Researcher: The site on this MoaD/ThiS family protein mixes hydrophobic side chains with charges of both signs. How does a nanobody cover the greasy parts while keeping the polar groups satisfied?

The target sequence is MLVRVLLFAACRRAVENKDSIVVEVPAELDNDGREYCTVETLRKRLPEVLQKLAAHSAVAVNLEYAEAWQRVYSQDEVALIPPVSGG

The starting nanobody is QVQLQESGGGLVQAGGSLRLSCAVSGSISSFKVFDWYRQAPGKQRELVASLSSEGDTAYADSVKGRFTITRDNAKNTVYLQMNSLKPEDTAVYYCHALLYGPSYLSPSVNYWGQGTQVTVSS

A model of the two together, with the target as the first chain:
């Protein structure tokens, strides 16, 4: 399944200032037969250039910070949010 | 405001081809990403093709080698060329465009089309 990951600040700079990337992740099926992945699985599939930054970054799903086990569906908006001093 | 209008859907035989169009009522150069999603009956909407303003593309495994996303900036239009169509490709296809805010503290601005039906008969 494909998941679009929005990038900000240092994460964006690490990929030549691209605003997002699309990541192909292995899918699982929920009880209704919908494809999903976990945040943990998504983190493991991030490009190598982002892996160090991602280790210190939060993942947000639909504008809410997400736990490692939280499910991500294909139409969800996912963001990789590096630590910032303000805001 | 900004509207996305899909066209080009219809009924086609398996192995056939269709080209979907997404007309954008505004400057296409303002958007960072254009996508095609599809929703089959009883399933959730899935991302099938993505095109960035930098020209990067991504495709779902189920459509790789058969589908091609392109854009024409002069016509403010995004296309999805669909070749070697299968009954499994039967769905409503949605154009989607993404405009980022200045920071992650602001919501992303997303635009969706109304959808166009593609039906592939066996």
């Amino acid at each position: 399944m494909l998941v679009r990951v929005l990038l900000f600040a240092a994460c964006r700079r690490a990929v030549e200032n691209k605003d997002s990337i699309v990541v192909e992740v292995p899918a699982e099926l929920d009880n209704d037969g919908r494809e999903y992945c976990t945040v943990e699985t998504l983190r493991k599939r991030l490009p190598e250039v982002l892996q160090k930054l991602a280790a210190h970054s939060a993942v947000a799903v639909n504008l809410e910070y997400a736990e490692a086990w939280q499910r991500v569906y294909s139409q969800d908006e996912v963001a990789l949010i590096p630590p910032v001093s303000g805001g | 405001q900004v509207q996305l209008q899909e066209s080009g859907g219809g009924l086609v035989q398996a192995g056939g081809s269709l080209r979907l169009s997404c007309a954008v009522s505004g400057s296409i150069s303002s958007f960072k990403v254009f996508d095609w999603y599809r929703q089959a009956p009883g399933k959730q909407r899935e991302l099938v093709a993505s095109l960035s303003s930098e020209g990067d593309t991504a495709y779902a495994d189920s459509v790789k080698g058969r589908f091609t996303i392109t854009r024409d900036n002069a016509k403010n239009t995004v296309y999805l060329q669909m070749n070697s169509l299968k009954p499994e490709d039967t769905a409503v296809y949605y154009c989607h465009a993404l405009l980022y805010g200045p920071s992650y503290l602001s919501p992303s601005v997303n635009y969706w089309g109304q959808g166009t039906q593609v039906t592939v008969s066996s």

Modeller: The complexes are models, so both structures and binding outcomes are computed rather than measured. Numbering runs sequentially along each chain, with no antibody scheme. At the start, binder K32, D35, D56 and K64 form salt bridges with target D19, R4, K18 and E24, respectively, while CDR3 reaches target L6, F8, L63 and I81. Each design is compared with the baseline, the best one so far.

Researcher: Is the S108→L design predicted to bind worse than the starting nanobody?

Modeller: Yes, worse. Binder S108, in CDR3, hydrogen-bonds to target E77. Leucine has no hydroxyl to offer that carboxylate, which may explain the loss, though the model cannot place this design reliably. Serine stays.

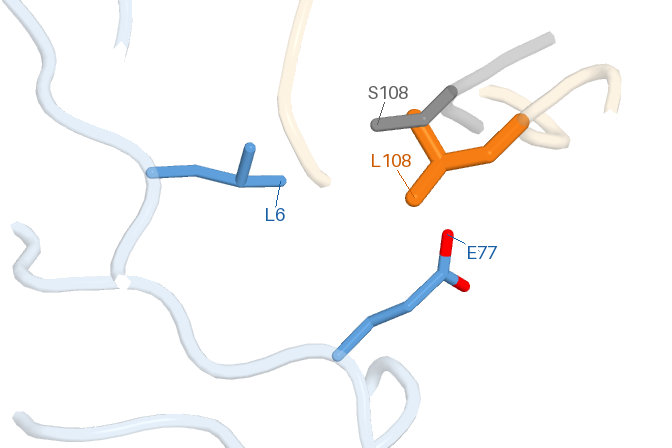
Close-up of S108→L near target L6 and E77, with the old side chain gray, the new one orange and target residues blue. Only one of the repeated predictions is pictured each time, with dashes for its possible hydrogen bonds; the text goes by what most predictions agree on, which may be fewer bonds.

Researcher: Would A58→P be a predicted gain or loss?

Modeller: Neither one. Binder A58, in CDR2, rests against target V22. Proline is also compact and nonpolar, but its design has an uncertain binding geometry, so I cannot say whether that contact survives. The baseline keeps alanine.

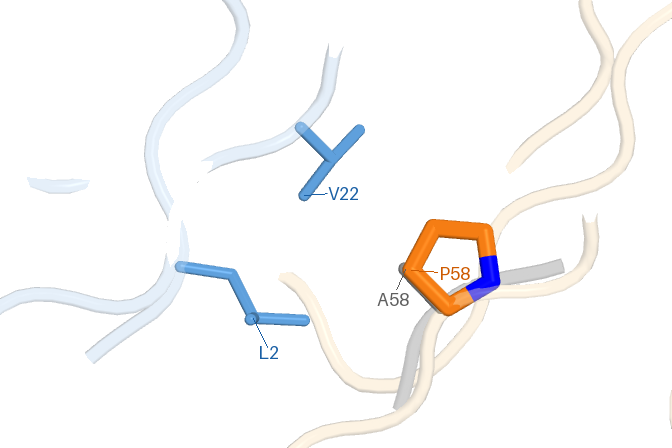
The A58→P mutation beside target L2 and V22.

Researcher: Might Y104→W be expected to bind more poorly?

Modeller: No, it should bind better. In CDR3, binder Y104 lies against target F8 and I81. Tryptophan keeps both and extends to target A60, L63 and Y65, so its broader ring probably covers this hydrophobic patch more completely. Elsewhere, binder R45 meets target Q75, binder Y100 replaces V33 against target R4, and binder S108 adds a backbone hydrogen bond to target E77. W104 joins the baseline.

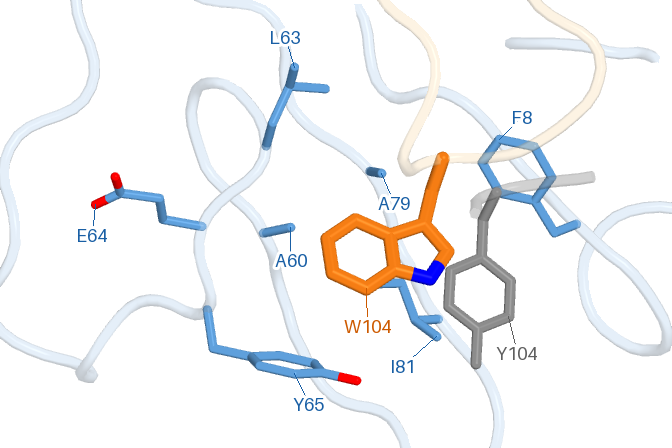
Y104→W among target F8, A60, L63, Y65 and I81.

Researcher: Does A58→I hurt predicted binding?

Modeller: Yes, badly. Alanine meets target V22 with just a methyl group, and branched isoleucine may be too bulky there. That is tentative, since no dependable arrangement emerges for this complex. The mutation is dropped.

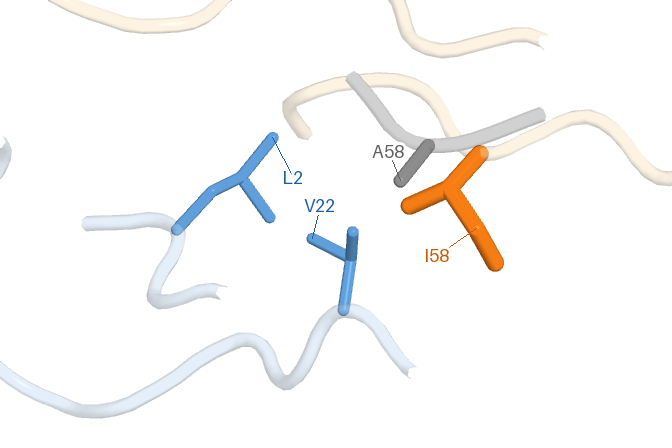
A58→I next to target L2 and V22.

Researcher: Does S50→R make the modelled binder stick better?

Modeller: No, it makes predicted binding far worse. Binder S50, in CDR2, hydrogen-bonds to target R4. Arginine would put a long, positive side chain beside another, so crowding and repulsion are plausible causes, although the model settles on no clear binding mode. S50 stays.

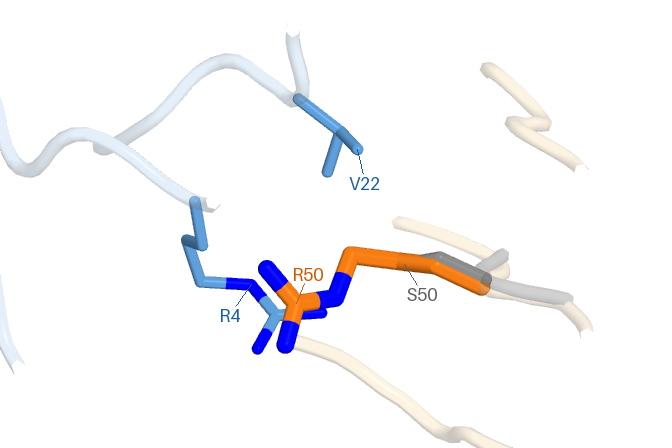
S50→R laid onto the earlier design's pose, near target R4 and V22.

Researcher: True or false: P107→H strengthens predicted binding.

Modeller: False, it gets weaker. Binder P107, in CDR3, sits against target L63. Histidine does too, but binder Y100 loses touch with target R4. Proline restricts the backbone, so replacing it may unsettle the loop. We keep proline.

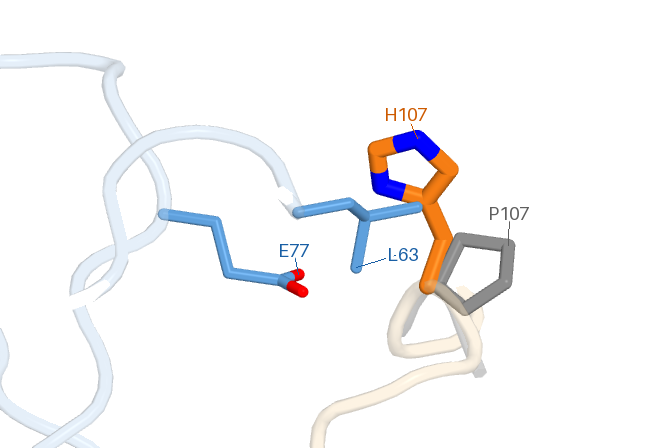
P107→H with target L63 and E77.

Researcher: Is the S108→K design worse than the baseline in the predictions?

Modeller: Yes, it is worse. Lysine lies against target L6 and E77, but forms no salt bridge and gives up serine's side-chain and backbone hydrogen bonds to E77. Binder L98 and Y100 also leave target R4, and binder P107 leaves target L63. Together with leucine, this suggests the position needs a short hydrogen-bonding group, so serine remains.

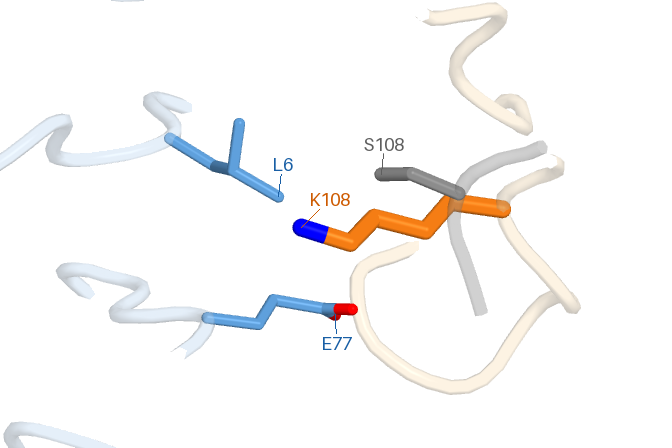
S108→K alongside target L6 and E77.

Researcher: Would L105→A be a gain or a loss in modelled binding?

Modeller: Neither. This CDR3 residue only grazes target L63, whether it is leucine or alanine. The larger side chain apparently contributes little to the interface, and the baseline is unchanged.

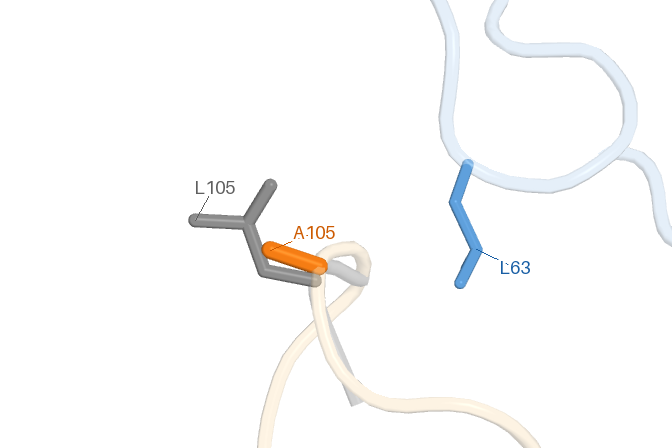
L105→A near target L63.

Researcher: Might S50→Y be expected to bind more poorly?

Modeller: Yes, poorer binding is expected. Tyrosine contacts target R4 and V22 and hydrogen-bonds to target S20, but serine's hydrogen bond to R4 is gone. The added contacts do not seem to compensate. Both large replacements lose here, which points to a spot suited to a small polar residue, and serine is retained.

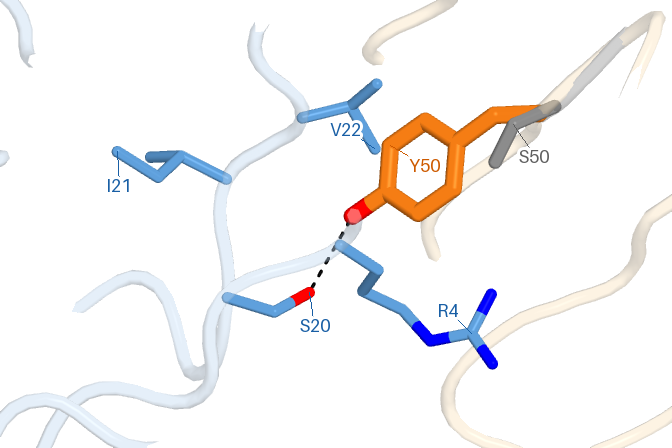
S50→Y with target R4, S20, I21 and V22.

Researcher: Does Y100→P hurt binding in the model?

Modeller: No, it helps. Binder Y100, in CDR3, contacts target R4, L6, D19 and S20, with a hydrogen bond to S20, whereas proline merely brushes D19. The salt bridge from binder K32 to target D19 also goes, as does a backbone hydrogen bond between binder D61 and target E24. Binder Q44 gains a hydrogen bond to the backbone of target E35, but the contacts don't explain the improvement. P100 is carried forward.

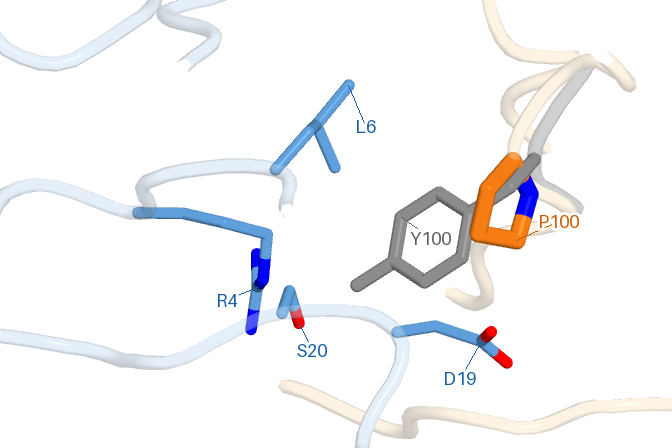
Y100→P near target R4, L6, D19 and S20.

Researcher: Is L99→N predicted to make the binder stick better?

Modeller: Yes, it improves predicted binding. Neither residue at this CDR3 position makes lasting contact with the target. However, binder K32 now lies against target D19 and recovers its salt bridge, even as binder E54 comes near that same negative charge. The effect is presumably indirect, perhaps through how the loops sit. N99 enters the baseline.

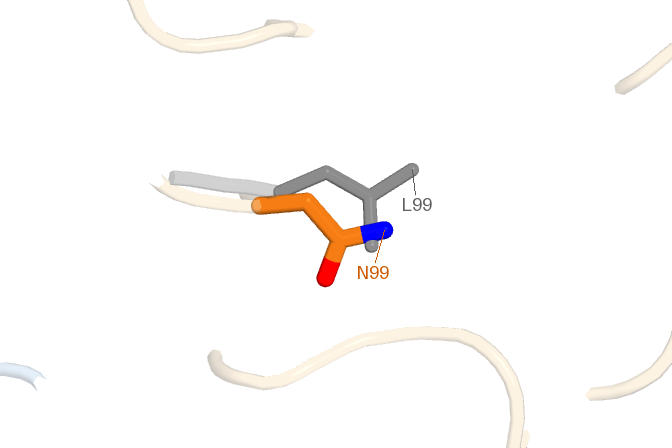
L99→N, with no target residue close enough to be drawn.

Researcher: True or false: A58→M strengthens modelled binding.

Modeller: False, it weakens it. Methionine keeps alanine's contact with target V22 and also reaches target L2. The extra hydrophobic contact brings no net benefit, possibly because the longer side chain crowds a close fit. Alanine stays.

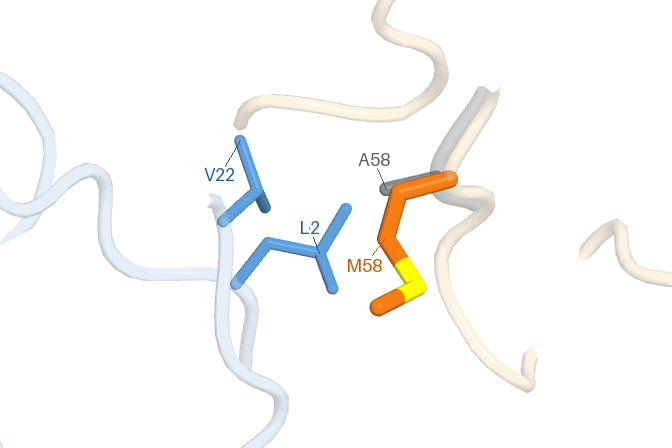
A58→M against target L2 and V22.

Researcher: Is the S103→G design predicted to be worse than the baseline?

Modeller: No, it is about equivalent. Serine and glycine at this CDR3 position both have only glancing contact with target F8, so the hydroxyl seems dispensable. With nothing gained, the baseline keeps serine.

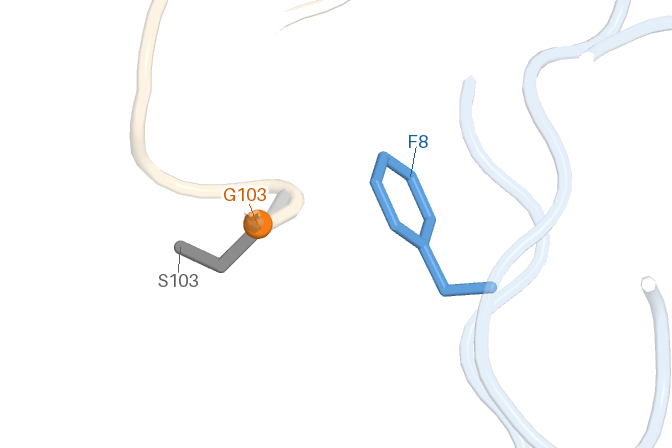
S103→G near target F8.

Researcher: On this baseline, would W104→Y be a predicted gain or loss?

Modeller: A loss. Tyrosine holds on to target F8 and I81 and hydrogen-bonds to target Y65, while binder V33 regains target R4. But tryptophan's packing against target A60, L63 and Y65 disappears. Broad coverage appears to be worth more here than the hydrogen bond, and W104 is kept.

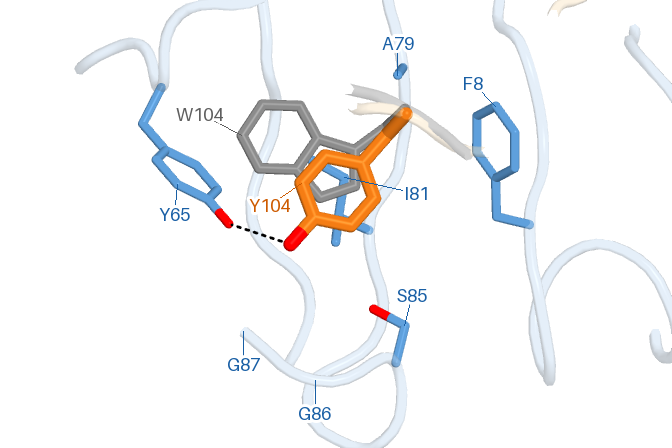
W104→Y with target F8, Y65, A79 and I81.

Researcher: With N99 and P100 in place, might A58→I be expected to bind more poorly?

Modeller: Yes, much poorer binding is expected. This time the model does place isoleucine, against target V22 just like alanine, so the contacts alone don't account for the drop. Since compact proline is tolerated and methionine is not, limited room is a reasonable inference, with branching near the backbone perhaps especially awkward. A58 remains.

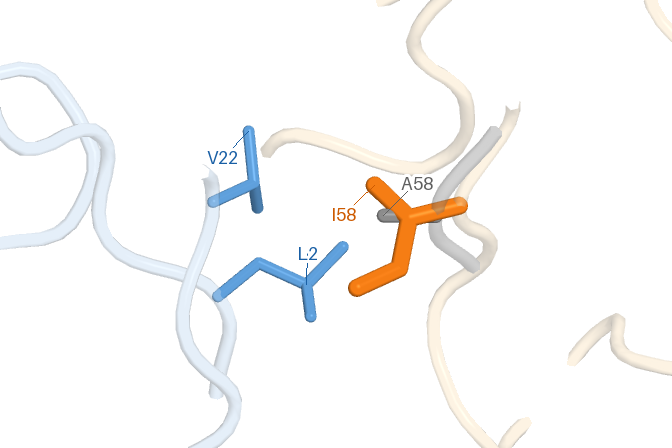
A58→I beside target L2 and V22.

Researcher: Does G101→D hurt predicted binding?

Modeller: Yes, severely. Glycine and aspartate at this CDR3 position are both at the very edge of contact with target F8, so no lost interaction explains it. Glycine may permit a backbone turn that aspartate disfavors, or the new charge may be poorly accommodated. Glycine stays.

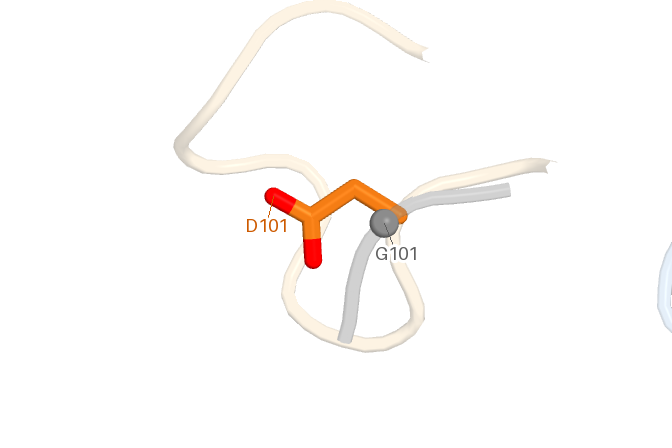
G101→D, with no target residue near enough to be shown.

Researcher: Does P107→M make the binder stick better, according to the model?

Modeller: No, predicted binding is worse. Proline nestles against target L63, while methionine hardly reaches it despite being longer and hydrophobic. Histidine keeps that contact and still loses, so proline's shape and rigidity may be what matters. It stays in the baseline.

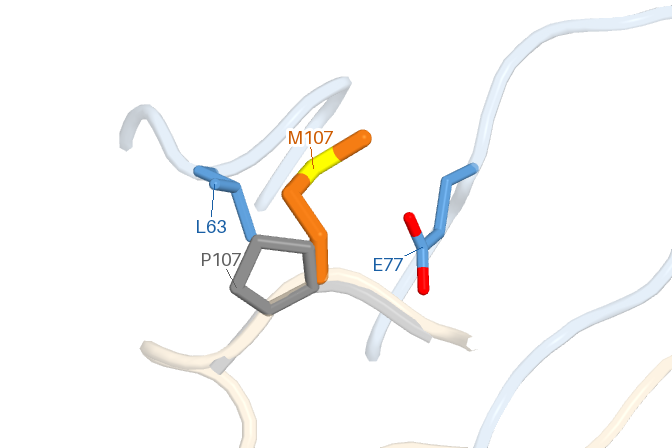
P107→M near target L63 and E77.

Researcher: True or false: P100→W strengthens predicted binding.

Modeller: True, it improves. In the current baseline, binder P100 rests on target L6. Tryptophan spans target L6, F8, D19 and S20, plausibly covering more nonpolar surface. Binder V33 returns to target R4, and binder E54 meets target K18 and hydrogen-bonds to the backbone of target D19, though binder Q44 loses its bond to target E35. Size alone cannot be the rule, since tyrosine does worse than proline in the earlier comparison. W100 is carried forward.

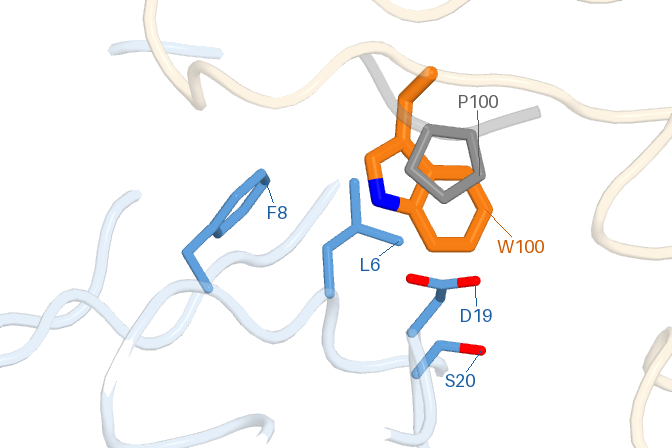
P100→W among target L6, F8, D19 and S20.

Researcher: With W100 present, is the W104→Y design predicted to be worse than the baseline?

Modeller: Yes, it is worse. Tyrosine retains target F8 and I81 but gives up target A60, L63 and Y65. Binder Q44 regains its hydrogen bond to the backbone of target E35, apparently without making up the difference. The tryptophan at 100 does not seem to substitute for the one at 104, so both stay.

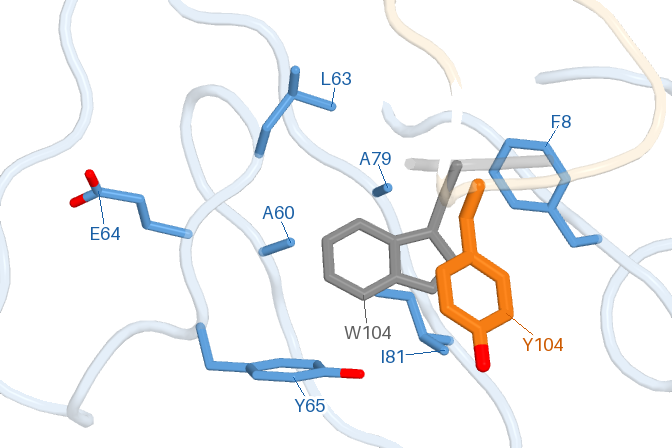
W104→Y among target F8, A60, L63, Y65 and I81.

Researcher: Which design is best overall?

Modeller: The one carrying L99→N + Y100→W + Y104→W. It is predicted to bind far better than the starting nanobody, and its interface is modelled with confidence.

Its sequence is QVQLQESGGGLVQAGGSLRLSCAVSGSISSFKVFDWYRQAPGKQRELVASLSSEGDTAYADSVKGRFTITRDNAKNTVYLQMNSLKPEDTAVYYCHALNWGPSWLSPSVNYWGQGTQVTVSS

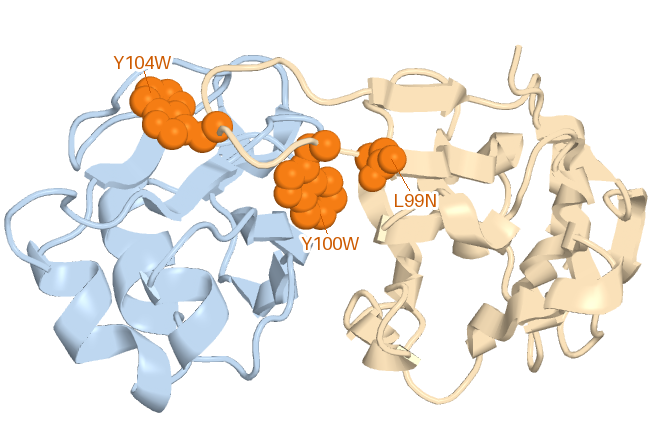
The whole final complex, with the target pale blue, the binder pale orange and the side chains that differ from the start as orange spheres.

Researcher: So what does this target want from a binder?

Modeller: The predictions favor two tryptophans in CDR3. Binder W104 covers target F8, A60, L63, Y65 and I81, and beats tyrosine in every background examined. Binder W100 covers target L6, F8, D19 and S20. Around them, the loop does best with asparagine rather than leucine at 99, glycine rather than aspartate at 101, and proline at 107 against target L63. Binder positions 103 and 105 tolerate smaller residues.

Elsewhere, the predictions favor small side chains: binder S50 hydrogen-bonding to target R4, binder S108 to target E77, and binder A58 against target V22. Salt bridges from binder K32, D35 and D56 to target D19, R4 and K18 persist in the final model, although no mutation tests them directly. The changes to avoid are bulk at binder 50, 58 and 108, especially arginine facing target R4 or isoleucine facing target V22, along with aspartate at 101 and the loss of proline at 107.